The target is a putative isomerase from Acidobacteriaceae.

Target sequence: MTNLEALHVYRRYVETWKPISDAQRKSILSEVFDENVEYLVPEYVGGTSAAIEDMERFQKQYPGAHFDIENVSTHHAVALFKWVLILPEGKVTVKGHDCIRFSPAGKIESLLTFGPASPKS

Starting nanobody, numbered sequentially along the chain: QVQLVESGGGSVQAGGSLRLSCAASGTKGKIIDMGWFRQAPGKEREGVAALNVESGSTYYADSVKGRFTVSLDNAKNTVYLQMNSLKPEDTALYYCAAVVEPDKSPGYEDLKLYWGQGTQVTVSA

This is the structural model for those sequences.
Amino acid sequence: MTNLEALHVYRRYVETWKPISDAQRKSILSEVFDENVEYLVPEYVGGTSAAIEDMERFQKQYPGAHFDIENVSTHHAVALFKWVLILPEGKVTVKGHDCIRFSPAGKIESLLTFGPASPKS
Amino acid sequence: QVQLVESGGGSVQAGGSLRLSCAASGTKGKIIDMGWFRQAPGKEREGVAALNVESGSTYYADSVKGRFTVSLDNAKNTVYLQMNSLKPEDTALYYCAAVVEPDKSPGYEDLKLYWGQGTQVTVSA
Repeated sequence: MTNLEALHVYRRYVETWKPISDAQRKSILSEVFDENVEYLVPEYVGGTSAAIEDMERFQKQYPGAHFDIENVSTHHAVALFKWVLILPEGKVTVKGHDCIRFSPAGKIESLLTFGPASPKS
Repeated sequence: QVQLVESGGGSVQAGGSLRLSCAASGTKGKIIDMGWFRQAPGKEREGVAALNVESGSTYYADSVKGRFTVSLDNAKNTVYLQMNSLKPEDTALYYCAAVVEPDKSPGYEDLKLYWGQGTQVTVSA
């Protein structure tokens, strides 16, 4: 798997964190998530439904914000992405990493997040 | 600092062909991947084709397989996209992308991602 192939899949995934419709979000996730995806972030554990719940919480907490991708590094079927949280005014607030394992079909079968997982309330 | 300059965009009728070029300059590191993304109006940027410089391995989006070919002139650090059997759905702004290993990386440093400014491709019905 090339770095740019992994980037394509991850960019599709990152779109689901934007304020898009539920139908669009589910459609994209069915494209990029393995059916049995393991979603492991500090406050959420599960599959596709856990990821959707996390995205909904994010949109409520940070309306109009999005993520961008600074770096990608791959080896075998594993990729490390550095993401940044960008506020609506364009300010970068926090950064973190997603470690992803891809299935043989090129879908995300495992996604582990490191970095600030929860904004301080 | 890597600069990516795309060329070869334009207007063509459905069924026609175009060849895009992207020259990389100013690199102080090793180019690992080069490839093409595209963004149609009202859509997010999506991957089209990519090539690993060392292995020659290629990736193609399903929507372009059999019609598009990515290739590299390693001596010129230039990636090409040959687009055949063009469809109106291929209308988009086409971006070159490169992934570069930093000059002084000891092997575990994140690779740097660079983008071109894009070249417009318009396919008429």

All structures and changes in binding described here are computational predictions, not measurements.

## Round 1

The interaction made by the p.Gly35Arg/p.Asp110Asn variant is predicted to lose a great deal of strength against the starting design, which remains the current lead. Originally, Gly35 in CDR1 grazes target Leu4, and Asp110 in CDR3 grazes target Asn71. The variant yields no reliable pose. A bulky, charged arginine may not fit beside the target leucine, but the substitutions are not tested separately.

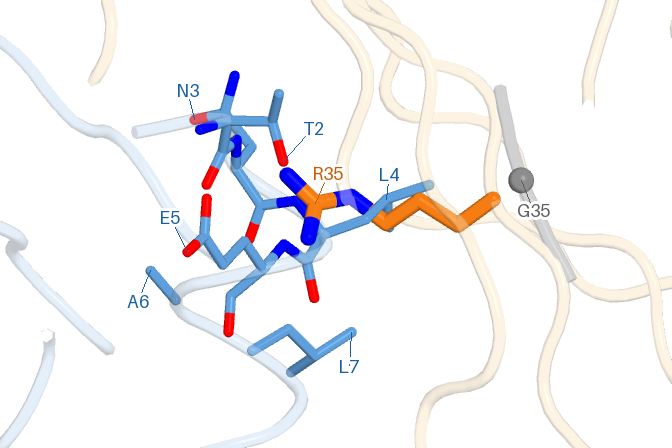
The p.Gly35Arg substitution, overlaid on the earlier pose near target Thr2 to Leu7, with the old side chain in gray, the new one in orange and target residues in blue. Each close-up shows one of several predicted models, with close polar atoms joined by dashes; the text goes by what most predictions agree on, which may be fewer bonds.

## Round 2

The p.Ser57Lys variant's predicted binding parallels that of the current lead, and the substitution is not kept. Ser57 in CDR2 brushes target Thr2. The longer lysine also reaches target Met1, but both contacts are marginal and apparently add little.

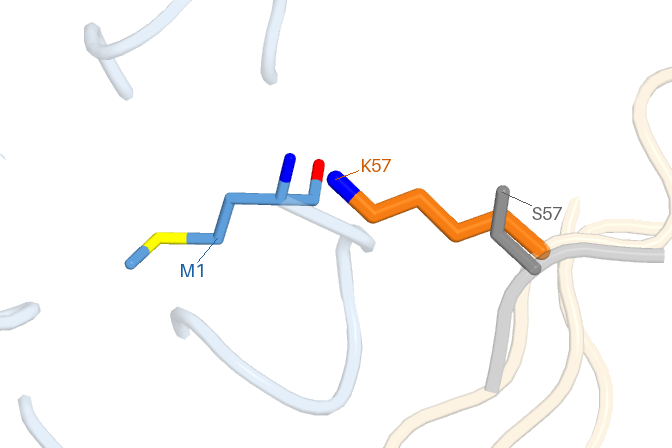
The p.Ser57Lys substitution with target Met1.

## Round 3

Built from the current lead, the p.Thr58Leu variant is predicted to be the stronger binder and takes its place. Neither threonine nor leucine at this CDR2 position holds a steady contact with the target, so contacts do not explain the gain. An indirect effect on the nanobody's own conformation is possible.

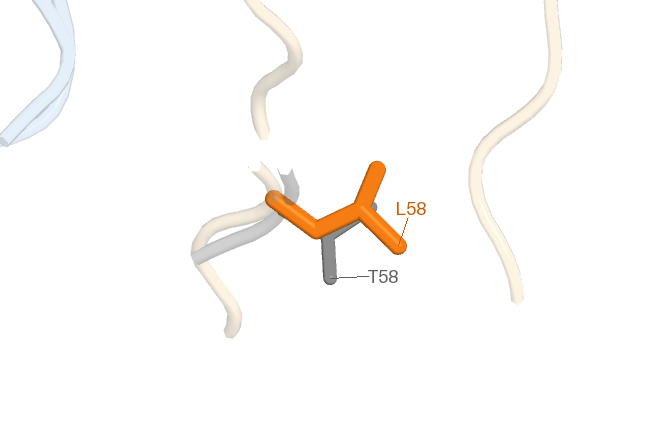
The p.Thr58Leu substitution, with no target residue near enough to be drawn.

## Round 4

Taken alone, the p.Tyr59Pro variant is expected to bind less tightly than the current lead, and is set aside. Tyr59 in CDR2 rests against target Glu5, whereas proline touches both Thr2 and Glu5. The binder's CDR3 gains contacts with target Glu70 to Val72, but framework Phe37 loses its packing on target Arg11. Losing the broad aromatic ring, or constraining the backbone with proline, may outweigh the added contacts.

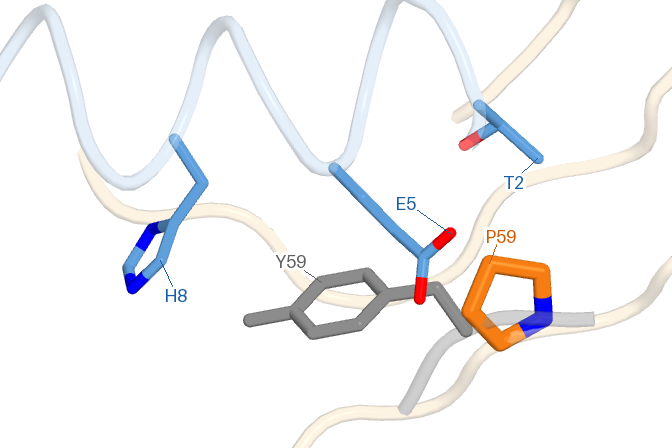
The p.Tyr59Pro substitution with target Thr2, Glu5 and His8.

## Round 5

The interaction made by the p.Asp33Glu/p.Ser57Lys variant gains considerable predicted strength over the current lead, and both substitutions are carried forward. Asp33 in CDR1 lies against target Thr2, Asn3 and Leu4, hydrogen bonding to Asn3 and to the backbone of Asn3 and Leu4. Glutamate preserves these contacts and adds a hydrogen bond to Thr2, against which binder Lys57 now packs. In CDR3, Val99 and Leu111 gain contacts with target Val72, and Leu111 also with Asn71.

Target Asn3 and Leu4 begin a helix, where free backbone NH groups suit a carboxylate, and glutamate's extra reach may improve the fit. The neutral result for p.Ser57Lys in round 2 points toward Glu33, although the pair may act together.

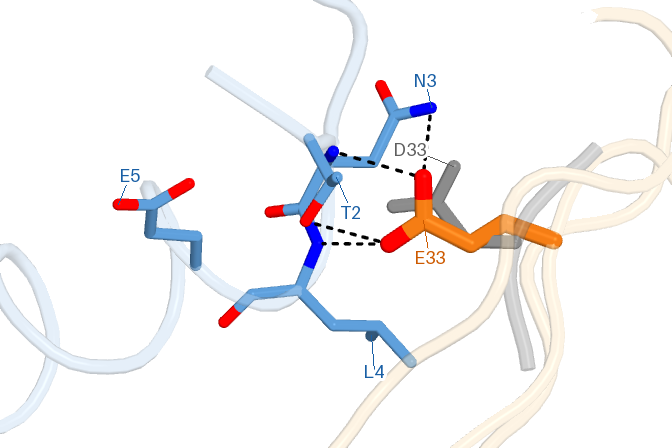
The p.Asp33Glu substitution with target Thr2, Asn3, Leu4 and Glu5.

## Round 6

In the model, the p.Ala97Arg/p.Lys112Arg variant's binding falls far short of the current lead, and neither substitution is kept. Both lie in CDR3. Ala97 packs against target Leu4, whereas Arg97 loses that contact and sits near the like-charged target Arg11. Position 112 only skims target Glu70 and Asn71 with either side chain. The pose shifts, and binder Glu33 loses its bonds to target Thr2 and the Asn3 backbone. The contacts cast suspicion on Arg97, but this round cannot separate the two.

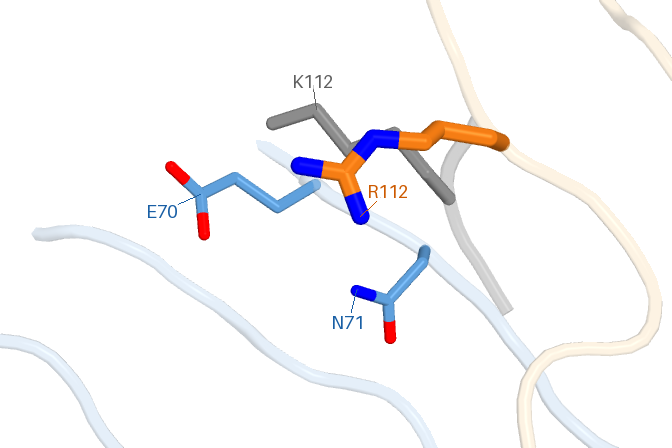
The p.Lys112Arg substitution with target Glu70 and Asn71.

## Round 7

The p.Glu33Asp/p.Leu111Asn variant, derived from the current lead, is predicted to be neither stronger nor weaker, and is not adopted. Binder Asp33 still bonds to target Asn3 and Leu4 but no longer engages Thr2. In CDR3, Asn111 keeps leucine's backbone hydrogen bonds to target Asn71 and Val72, and replaces packing on Ser73 with a hydrogen bond. A loss at one site may offset a gain at the other.

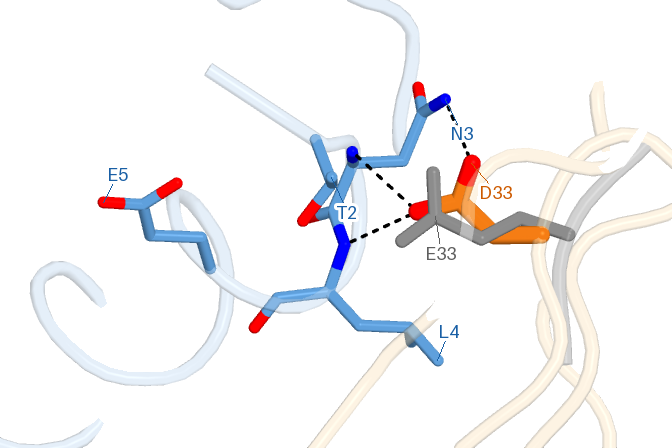
The p.Glu33Asp substitution with target Thr2, Asn3, Leu4 and Glu5.

## Round 8

On its own, p.Tyr108Glu is expected to weaken binding relative to the current lead, and is discarded. Tyr108 in CDR3 makes a backbone hydrogen bond with target Ser73, while glutamate makes no lasting contact. Binder Val99 also leaves target Val72, and Leu111 loses its backbone bonds to target Asn71 and Val72. The tyrosine may therefore help hold the loop along this target strand.

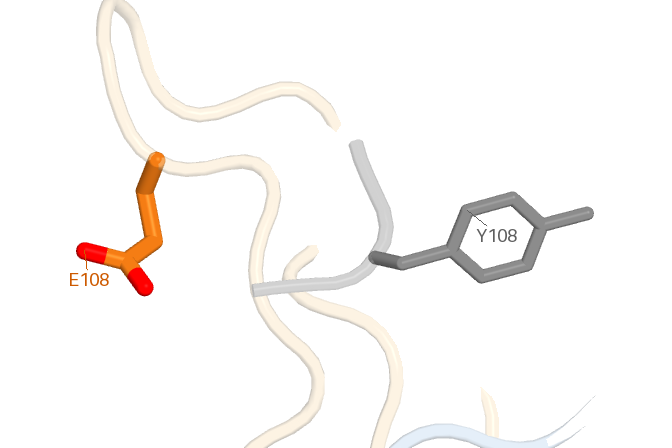
The p.Tyr108Glu substitution, with the old binder overlaid on the new pose and no target residue near enough to be drawn.

## Round 9

The interaction made by the p.Ala97Arg variant loses much of the current lead's predicted strength, and the lead stands. As in round 6, packing on target Leu4 gives way to a position near target Arg11. The pose shifts, with binder Glu33 leaving Thr2 for target His8 and Arg11. This substitution is thus sufficient for a large loss, probably because it puts bulk and a repelled positive charge where a small nonpolar side chain fits.

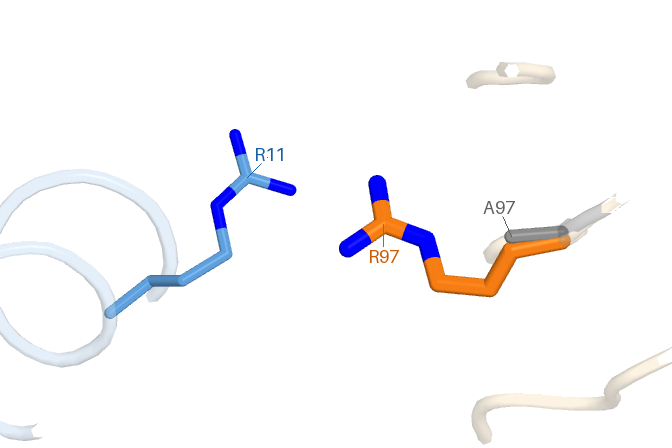
The p.Ala97Arg substitution with target Arg11, the old binder overlaid on the new pose.

## Round 10

The p.Glu33Tyr variant's computed binding greatly underperforms the current lead, so glutamate is retained. No dependable pose emerges to compare with the hydrogen bonds from Glu33 to target Thr2, Asn3 and Leu4. Tyrosine can hydrogen bond, but its large neutral ring is probably a poor replacement for a carboxylate at the start of the helix.

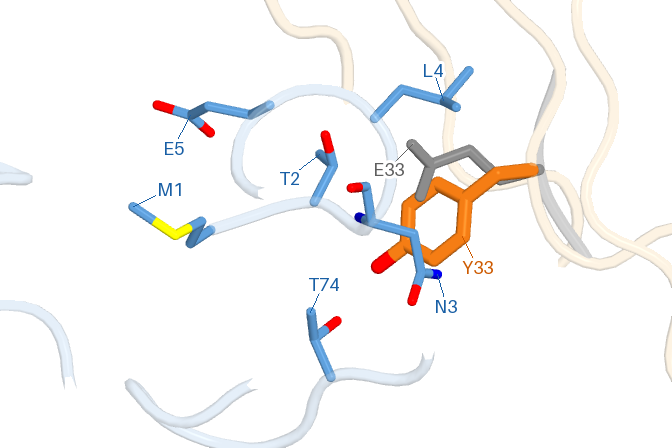
The p.Glu33Tyr substitution, overlaid on the earlier pose near target Met1 to Glu5 and Thr74.

## Round 11

Made from the same lead, the p.Glu33Leu variant is predicted to be much the weaker binder and is dropped. Again the model finds no convincing pose. Leucine is close to glutamate in size but cannot accept side-chain hydrogen bonds from target Thr2, Asn3 or Leu4. Together with round 10, this suggests that the site needs the acidic group itself.

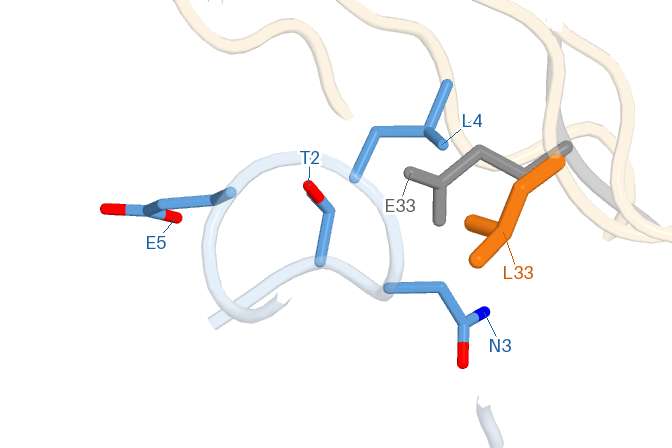
The p.Glu33Leu substitution, overlaid on the earlier pose near target Thr2 to Glu5.

## Round 12

Taken alone, the p.Tyr59Arg variant is expected to bind far less tightly than the current lead, and is not kept. Although tyrosine packs on the acidic target Glu5, arginine forms no salt bridge there. It instead bonds to the backbone of target Met1 and lies against Thr2. The pose moves, separating binder Glu33 from target Thr2 and binder Phe37 from target Leu7. The new contacts appear to come at the expense of more valuable ones.

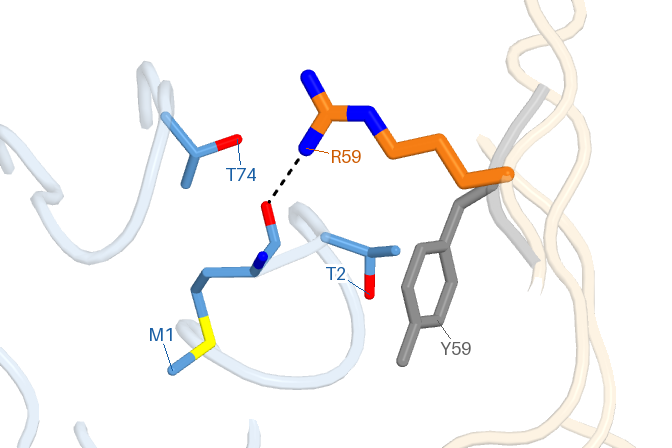
The p.Tyr59Arg substitution with target Met1, Thr2 and Thr74, the old binder overlaid on the new pose.

## Round 13

The interaction made by the p.Met34Val/p.Lys112Leu variant is modelled as losing substantial strength against the current lead, which is unchanged. Position 34 in CDR1 has only glancing contact with target Leu4 before and after. Lys112 skims target Glu70 and Asn71, and leucine skims only Asn71. Binder Val99 loses its packing on target Val72, and Leu111 its backbone bond to that residue. The effect may be indirect, through loop positioning, and cannot be assigned to either substitution.

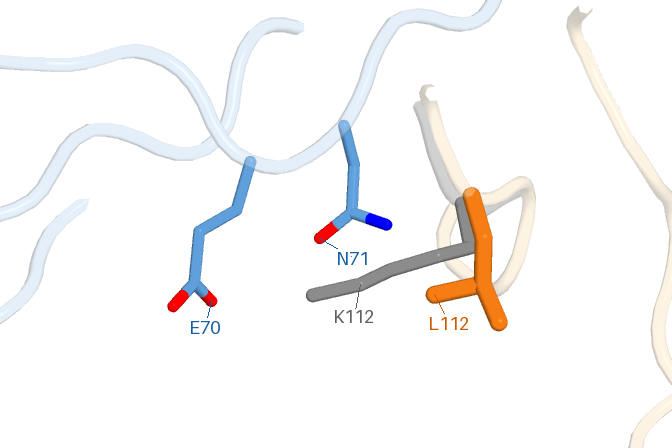
The p.Lys112Leu substitution with target Glu70 and Asn71.

## Round 14

The p.Tyr59Met variant's predicted binding trails the current lead by a wide margin, so tyrosine stays. Methionine still packs against target Glu5, although binder Phe37 loses contact with target Arg11, as in round 4. These modest changes do not fully explain the loss. A flexible chain may support the interface less well than a flat aromatic ring.

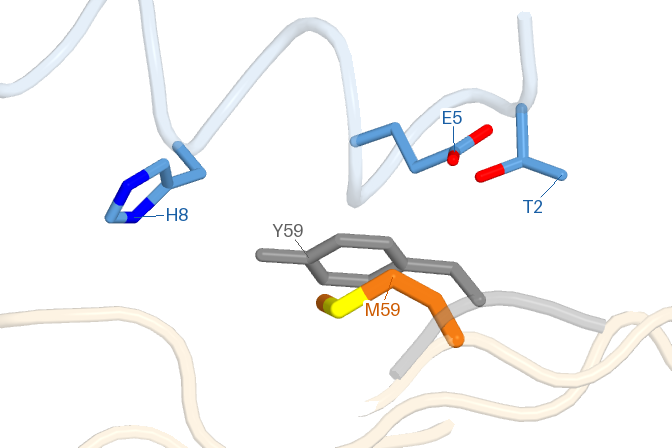
The p.Tyr59Met substitution with target Thr2, Glu5 and His8.

## Round 15

The p.Glu109Val variant, built on the current lead, is predicted to be the stronger binder and becomes the new lead. Glu109 in CDR3 makes a backbone hydrogen bond with target Asn71, whereas valine only lightly touches target Ser73 and Leu80. The contacts alone do not account for the gain. Removing a charge near the target leucine may help, as may valine's preference for an extended backbone.

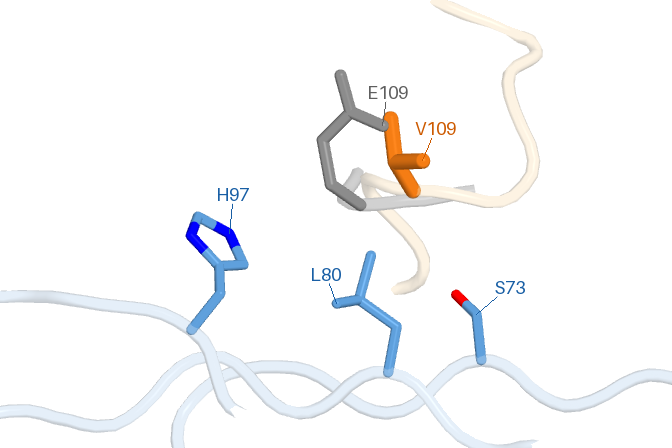
The p.Glu109Val substitution with target Ser73, Leu80 and His97.

## Round 16

Introduced alone, p.Leu111Asn is expected to tighten binding relative to the current lead, and is carried forward. Asparagine retains the backbone hydrogen bonds to target Asn71 and Val72 and adds one involving Ser73. Binder Tyr59 gains packing on target Leu4, and Tyr108 on target His75. A small polar side chain appears to suit this polar stretch of strand. The result supports the idea of offsetting effects in round 7, although the background now includes Val109.

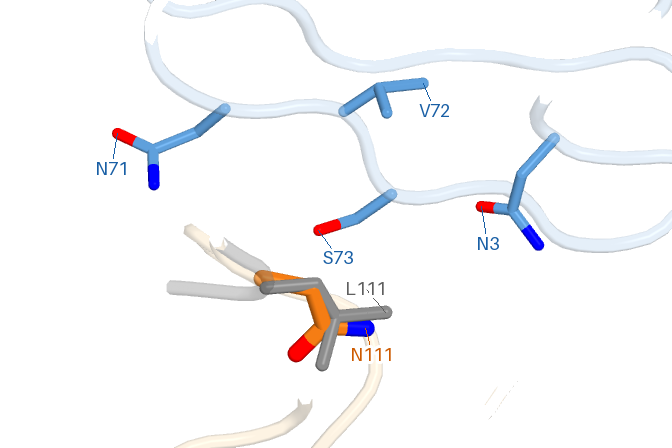
The p.Leu111Asn substitution with target Asn3, Asn71, Val72 and Ser73.

## Round 17

The interaction made by the p.Tyr59Trp variant keeps roughly the predicted strength of the current lead, which is retained. Tyr59 now packs on target Thr2, Leu4 and Glu5, while tryptophan covers Glu5 and His8. Framework Arg45 also gains a backbone hydrogen bond with target Arg11. Tryptophan is the only replacement tested here without a predicted cost, consistent with a preference for an aromatic ring.

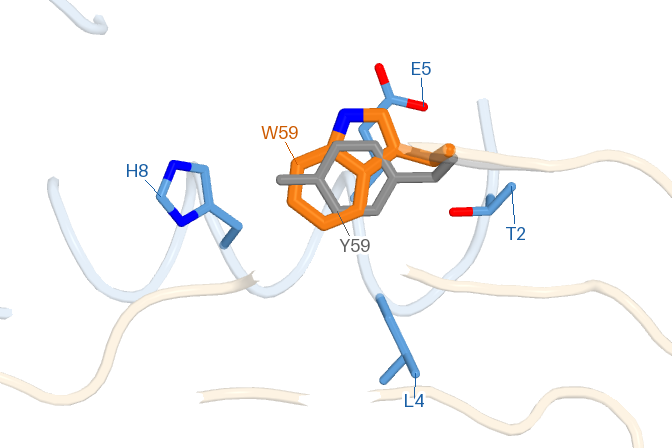
The p.Tyr59Trp substitution with target Thr2, Leu4, Glu5 and His8.

## Final design and target preferences

The best design carries p.Asp33Glu, p.Ser57Lys, p.Thr58Leu, p.Glu109Val and p.Leu111Asn. It is predicted to bind far better than the starting nanobody, with a confidently modelled interface.

Final sequence: QVQLVESGGGSVQAGGSLRLSCAASGTKGKIIEMGWFRQAPGKEREGVAALNVESGKLYYADSVKGRFTVSLDNAKNTVYLQMNSLKPEDTALYYCAAVVEPDKSPGYVDNKLYWGQGTQVTVSA

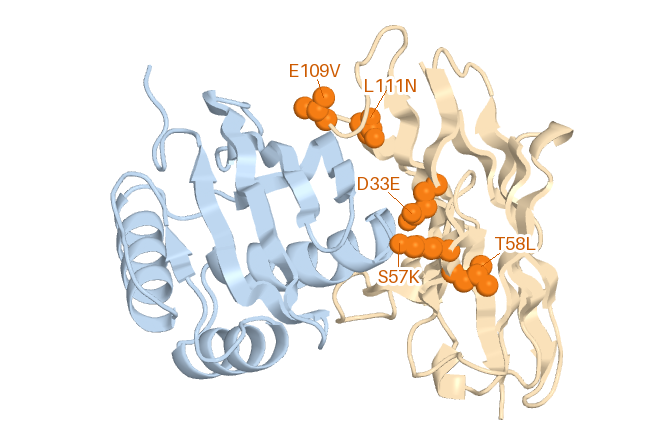
The final complex, with the target in pale blue, the binder in pale orange and side chains that differ from the start as orange spheres.

The predictions favor a binder that engages both the target's N-terminal helix and the strand from Glu70 to His75. At the start of the helix, they favor a carboxylate at binder position 33, probably best as glutamate, which reaches target Thr2 as well as Asn3 and Leu4. Target Leu4 and Leu7 are covered by nonpolar binder residues, including Phe37, Ala50, Ala97, Val99, Leu113 and Trp115. Position 97 fares much better as alanine than as arginine, and position 59, beside target Glu5, fares best with an aromatic ring.

Along the strand, the predictions favor CDR3 backbone hydrogen bonds, made in the final model by binder residues 109, 110, 111 and 113. The preferred side chains are tyrosine at 108, valine at 109 and asparagine at 111. Leucine at 58 is also favored despite making no steady target contact.

The predictions disfavor tyrosine or leucine at binder position 33, proline, arginine or methionine at 59, glutamate at 108, and a bulky positive residue at 97 near target Arg11. New contacts are not expected to help when they displace Glu33 from the start of the helix.